Biochemist: The target is the Obg domain of the GTPase Obg from Thermoanaerobacter sp.: MFIDTARIYIKAGDGGNGIISFRREKYVAYGGPDGGDGGKGGDVIFIADPNLSTLLDFKYRKKYIAQNGENGRGKNQYGKNGEDLYIKVPVGTLIINDETGEIIADLVKPNQKAIVLRGGKGGRGNAKFATPTLKTPRFAESGEKGKEMWVRLELKLL

The starting design is a 74-residue minibinder: EDSSRNIILYLDPGEANEEAIIRQLRQMLEALRSNGDTNIDGMRVIIVVPGDDDDDIQVVFSLRDVRRLLKRRR

A model of the two together, with the target as the first chain:
């Protein structure tokens, strides 16, 4: 009969940007492209923790934001991926899109996981666009923004 | 799938003319296709033109509009 609820804001990490970069070479205004890709943003993942019995902590902390991916760097260096954010909830927690009422996940077993928001893809650096006919691309791809939402957590106390 | 990714295209100051911009847009589209990119019409191109100290001029196009523009000129 008892239902415990909480409302929290979650955001997946943004993907990092690809970079526009060129090797520094003598006698050439622009060397070949060496801009690296951005890293992936972190996912937001809920996990059912059998050692938790209430949603109490979620009544005090409302914002859960996964790490962004880092931008690419010169010398073909990839940006680091953002770490995934694991949010521990009691077994039996229902995750609901607070805006639409859509049920996103129902965590009914210990250690069950649900990826609720996927991190944004990293953007490609200019090095990824070089071709035999385009040897010095002057463009790169931005990272994809991570999605965000308010969710309602519902726990049936049986 | 729903992508918020953009292509950022930087112009040199001496290349901020219509013919150079069109040439670079064609090269960009060719590079995207050579990489096997699909469903690119939802992407946007942000063309950055160097401006004053604290203000680059940015012009935003959809790739769909870019493709239509380039097709019409041929």

How does it sit?

Structural biologist: Every structure and binding outcome here is computed, not measured. The binder's first strand pairs with the target backbone at Arg138 and Ala140, and the preceding loop continues the pairing at Ser142. Binder Ile7, Leu9 and Met28 gather around target Phe139, while the first helix also covers target Phe129 and Leu134. Binder Arg5, Asp12 and Asp37 form salt bridges with target Glu141, Arg138 and Arg124, respectively.

Biochemist: What happens with p.Met28Asn, p.Leu32Ile and p.Asp37Trp?

Structural biologist: Predicted affinity falls sharply, and the variant cannot be placed reliably. Met28 and Leu32 covered the target's phenylalanines, and Asp37 paired with its Arg124. Losing nonpolar surface and a charge could both matter, but the effects are inseparable.

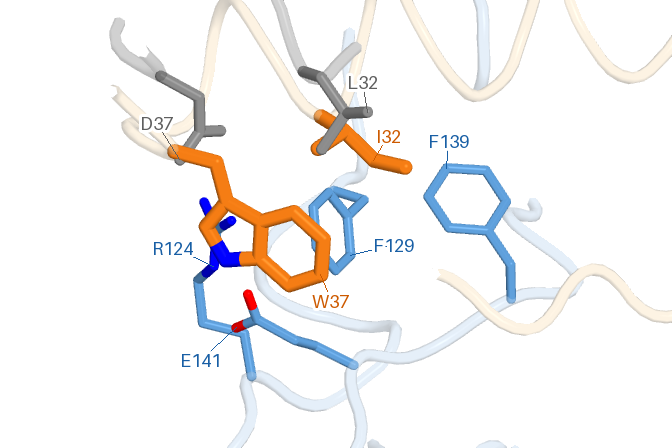
Substitutions p.Asp37Trp and p.Leu32Ile, overlaid on the earlier pose near target Arg124, Phe129, Phe139 and Glu141, with old side chains gray, new ones orange and target residues blue. These views use one predicted model apiece and draw its polar contacts as dashes; the text goes by what most predictions agree on, which may be fewer bonds.

Biochemist: And p.Met28Ile alone?

Structural biologist: It is predicted to be advantageous, making this the current lead. Isoleucine keeps the helix against target Phe139, and its less flexible side chain may fit the ring better. Binder Glu15 gains a salt bridge to target Arg138, while Leu32 loosens from target Phe129.

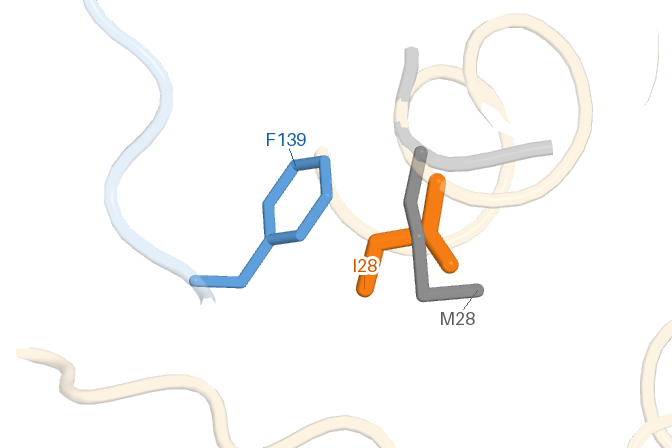
Substitution p.Met28Ile beside target Phe139.

Biochemist: What about p.Leu9Val, p.Tyr10Leu and p.Asp37Glu?

Structural biologist: They are predicted to be tolerated, with no gain on the current lead. Val9 loses leucine's contact with target Arg138 but still meets Phe139. Leu10, like tyrosine, touches target Ile20 and pairs with the Arg138 backbone, and Glu37 preserves the bridge to target Arg124.

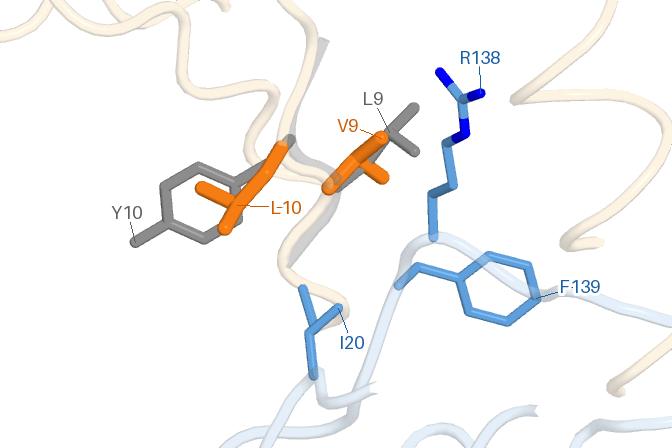
Substitutions p.Tyr10Leu and p.Leu9Val near target Ile20, Arg138 and Phe139.

Biochemist: Does p.Arg74Gln, at the binder's C-terminus, matter?

Structural biologist: Predicted affinity holds steady, so the current lead stands. Neither residue has a lasting target contact. Binder Asp12 loses its bridge to target Arg138, apparently at little cost.

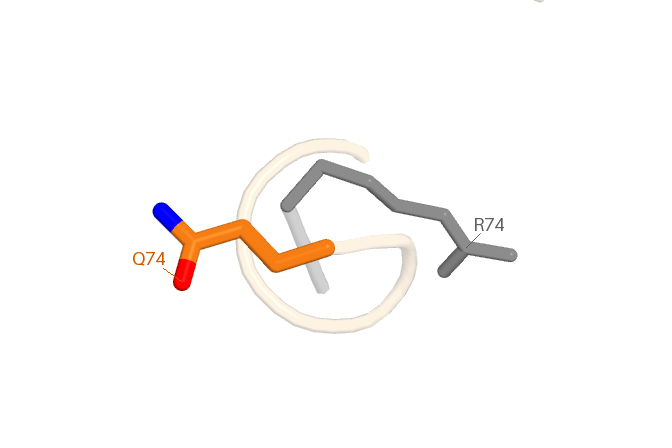
Substitution p.Arg74Gln, with no target residue close enough to draw.

Biochemist: How do p.Leu9Arg, p.Glu15Trp and p.Leu32Ile fare?

Structural biologist: They are predicted to be severely damaging, leaving no dependable binding arrangement. Leu9 lay against target Arg138 and Phe139, so arginine there could bring like charges together, while Trp15 removes an acidic partner of Arg138. Position 32 only grazed the target, though isoleucine there could disturb the helix.

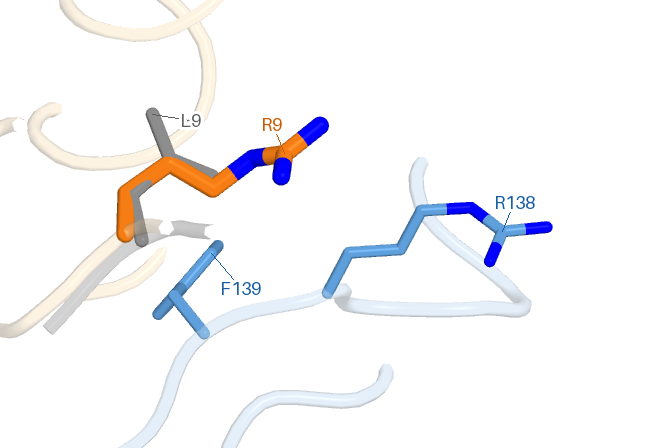
Substitution p.Leu9Arg beside target Arg138 and Phe139.

Biochemist: And p.Ile8Val, p.Tyr10Val and p.Gln27Asn?

Structural biologist: Predicted affinity rises, and all three join the current lead. The valines retain the backbone bonds to target Ala140 and Arg138, Val10 still touches target Ile20, and Asn27 stays against target Leu134. Binder Asn35 recovers a hydrogen bond to the target's Lys128 backbone. Valine's preference for strands may help, but no substitution can be credited individually.

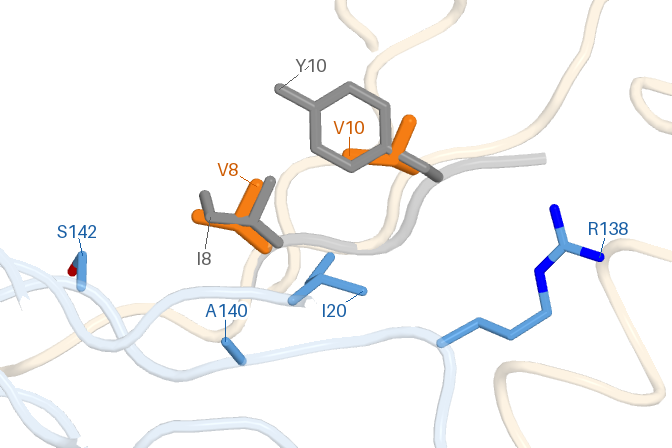
Substitutions p.Ile8Val and p.Tyr10Val near target Ile20, Arg138, Ala140 and Ser142.

Biochemist: What follows from p.Leu9Val, p.Glu30Asp and p.Asn35Arg?

Structural biologist: The combination is predicted to be damaging and is dropped. Arg35 keeps the bond to target Lys128, adds one to the Ala130 backbone and touches Phe129. Val9 again loses target Arg138, which was tolerated earlier, and position 30 stays off the interface. These contacts do not explain the decline.

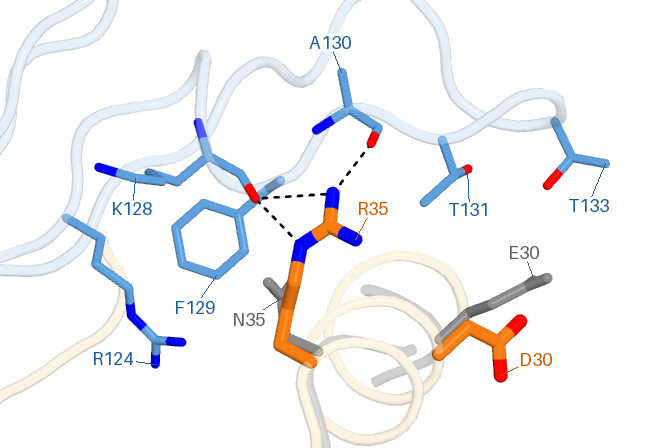
Substitutions p.Asn35Arg and p.Glu30Asp, with target Arg124, Lys128, Phe129 and Ala130.

Biochemist: What about p.Arg5Thr, p.Asn27Leu and p.Asn35Trp?

Structural biologist: Predicted affinity falls below the current lead's. Thr5 touches target Glu141 and Glu144, shedding both the Glu141 salt bridge and a like-charge encounter with target Arg124. Leu27 still meets target Leu134, and Trp35 spreads over target Arg124, Lys128 and Phe129. The cause is unclear, but broader contact does not guarantee a better design.

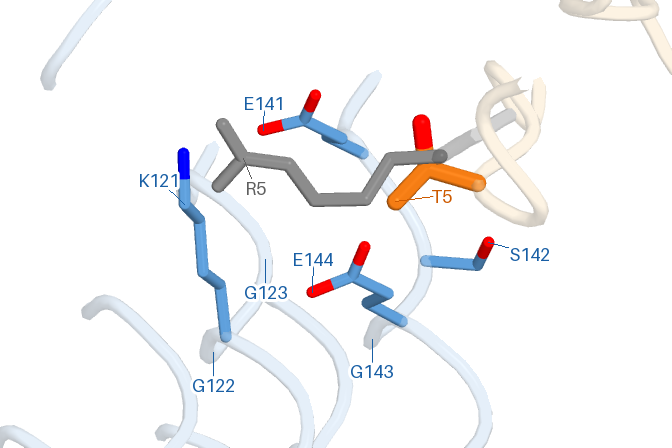
Substitution p.Arg5Thr near target Glu141, Ser142 and Glu144.

Biochemist: And p.Asn6Lys?

Structural biologist: It is predicted to be tolerated, without displacing the current lead. This loop residue bonds to target Ser142 through its backbone, which lysine supplies as well as asparagine.

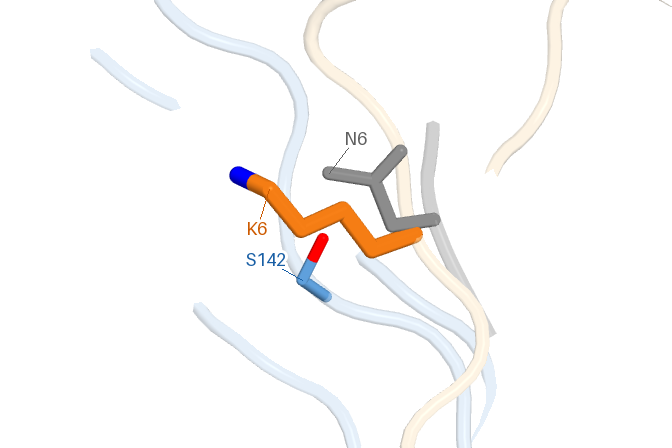
Substitution p.Asn6Lys beside target Ser142.

Biochemist: What do p.Ser3Asn, p.Ile7Leu and p.Ala31Trp do?

Structural biologist: Predicted affinity falls steeply, with no trustworthy placement of the binder. Ser3 had no stable contact, but Ile7 met target Phe139 and Glu141, and Ala31 nestled against target Phe129 and Phe139. Tryptophan may overfill that space, although reshaping position 7 could also contribute.

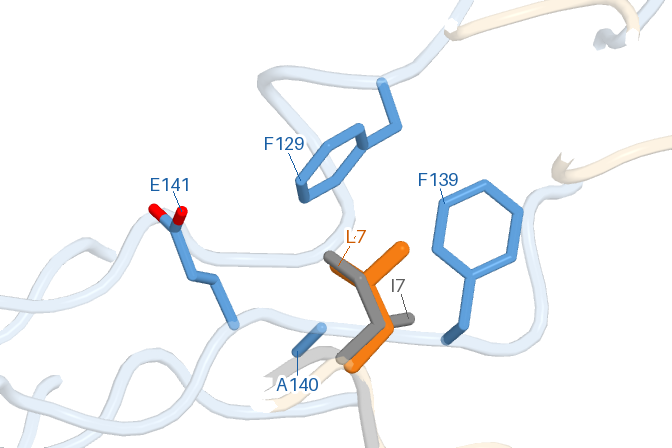
Substitution p.Ile7Leu near target Phe129, Phe139, Ala140 and Glu141.

Biochemist: How about p.Arg5Gln, p.Gln24Glu and p.Glu30Asn?

Structural biologist: Together they are predicted to be advantageous and enter the current lead. Gln5 gives up the salt bridge but lies against target Glu141 and Glu144, bonds to the Ser142 backbone and puts no positive charge near Arg124. Threonine also removed that charge but lacked the bond, which may matter. Glu24 now brushes target Arg138, while position 30 still makes no contact. The credit belongs to the set.

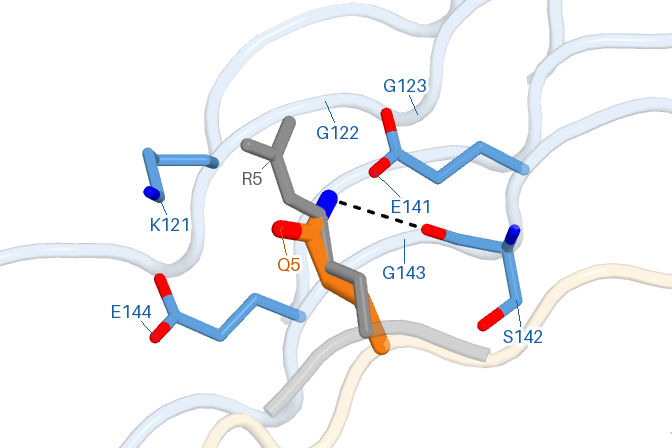
Substitution p.Arg5Gln near target Glu141, Ser142 and Glu144.

Biochemist: And p.Ser3Asn, p.Ala20Val and p.Asn35Leu?

Structural biologist: Predicted affinity is about level, so the current lead remains. Binder positions 3 and 20 stay clear of the target. Leu35 rests on target Phe129, which asparagine only skimmed in the current lead, but binder Asp37 comes near the like-charged target Glu141. These effects may cancel.

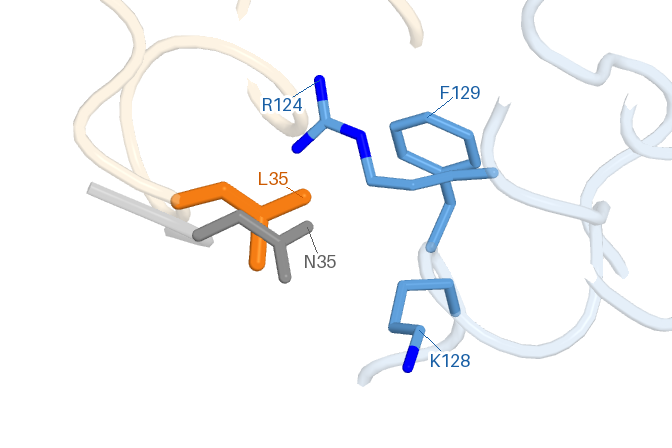
Substitution p.Asn35Leu near target Arg124, Lys128 and Phe129.

Biochemist: What does p.Leu11Tyr do?

Structural biologist: It is predicted to be highly damaging by itself. Leu11 had only a glancing contact with target Arg138. Tyrosine loses that, and neighbouring Val10 loses its backbone bond to Arg138. The larger ring probably disturbs this end of the binder's strand.

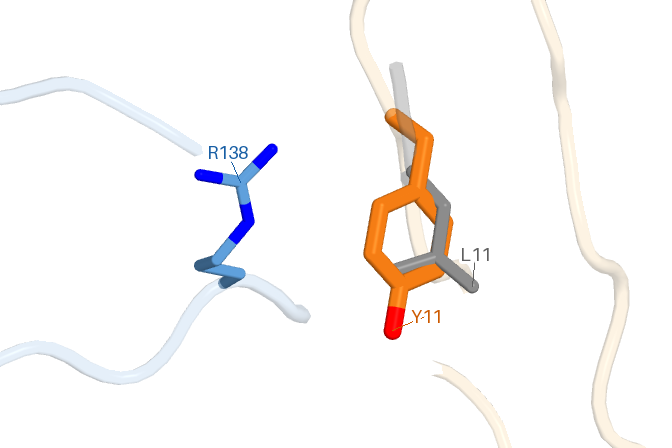
Substitution p.Leu11Tyr near target Arg138.

Biochemist: And p.Leu9Tyr, p.Val10Thr and p.Leu11Phe?

Structural biologist: Predicted affinity falls far below the current lead's. Tyr9 still meets target Arg138 and Phe139, but positions 10 and 11 lose contact, including the backbone bond. Binder Glu15 loses its bridge and Ala31 leaves both target phenylalanines, although Ile7 and Leu32 now reach Phe129. A ring at position 11 is again a suspect, though not isolated here.

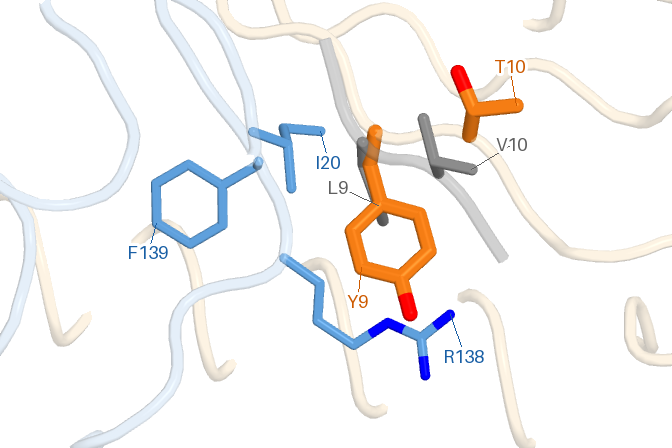
Substitutions p.Leu9Tyr and p.Val10Thr near target Ile20, Arg138 and Phe139.

Biochemist: What about p.Glu15Asp?

Structural biologist: The substitution is predicted to be tolerated, and the current lead stays. The shorter acid no longer bridges to target Arg138, suggesting that this loop interaction contributes little.

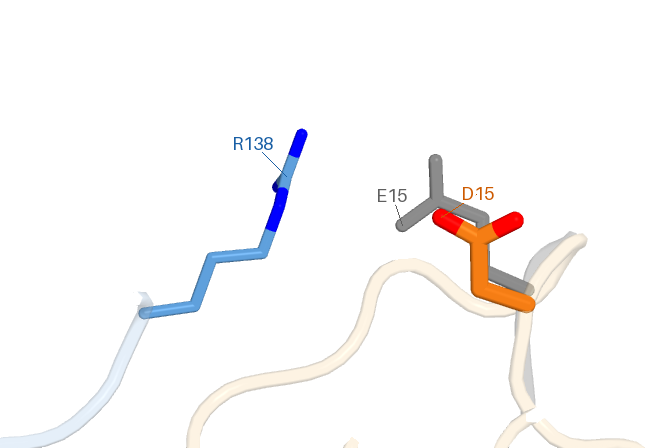
Substitution p.Glu15Asp near target Arg138.

Biochemist: How does p.Asn6Lys behave in the current lead?

Structural biologist: Predicted affinity is again essentially unchanged, and Asn6 is retained. The backbone bonds to target Ser142 persist with either side chain.

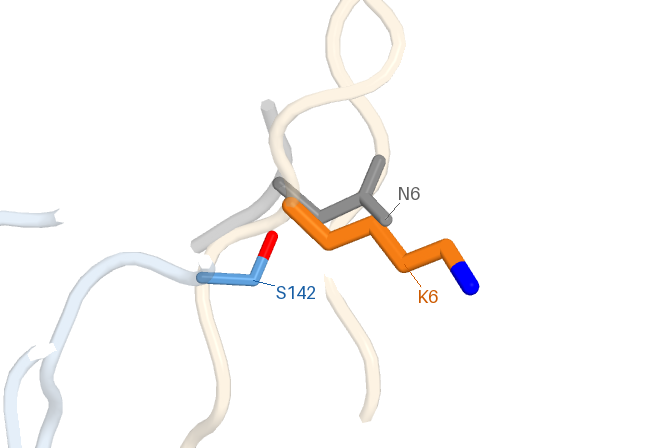
Substitution p.Asn6Lys beside target Ser142.

Biochemist: Which design is best overall?

Structural biologist: The current lead, carrying p.Arg5Gln, p.Ile8Val, p.Tyr10Val, p.Gln24Glu, p.Gln27Asn, p.Met28Ile and p.Glu30Asn. Its interface is confidently modelled, and its predicted binding is far better than the starting design's.

Its sequence is: EDSSQNIVLVLDPGEANEEAIIRELRNILNALRSNGDTNIDGMRVIIVVPGDDDDDIQVVFSLRDVRRLLKRRR

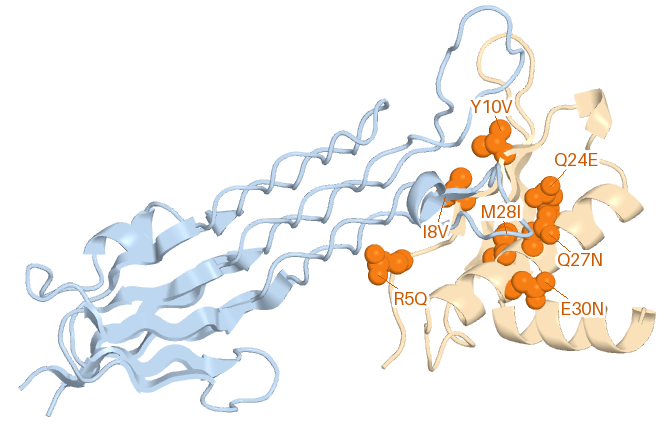
The final complex, with the target pale blue, the binder pale orange and side chains that differ from the start as orange spheres.

Biochemist: So what does this target want from a binder?

Structural biologist: The predictions favor backbone pairing from binder positions 6, 8 and 10 to target Ser142, Ala140 and Arg138, with valine suiting 8 and 10 and some freedom at 6. They favor aliphatic side chains around target Phe139: Ile7, Leu9, Ile28 and a small Ala31, which also meets Phe129. At the edges, the best model has neutral, polar Gln5 by target Ser142, Asn27 against Leu134 and an acid at 37 facing Arg124. The salt bridges to target Arg138 appear individually dispensable.

The predictions argue most clearly against an aromatic residue at binder position 11. From combined substitutions only, they also caution against arginine at 9, asparagine at 28, isoleucine at 32, tryptophan at 31 or 37, and arginine or tryptophan at 35.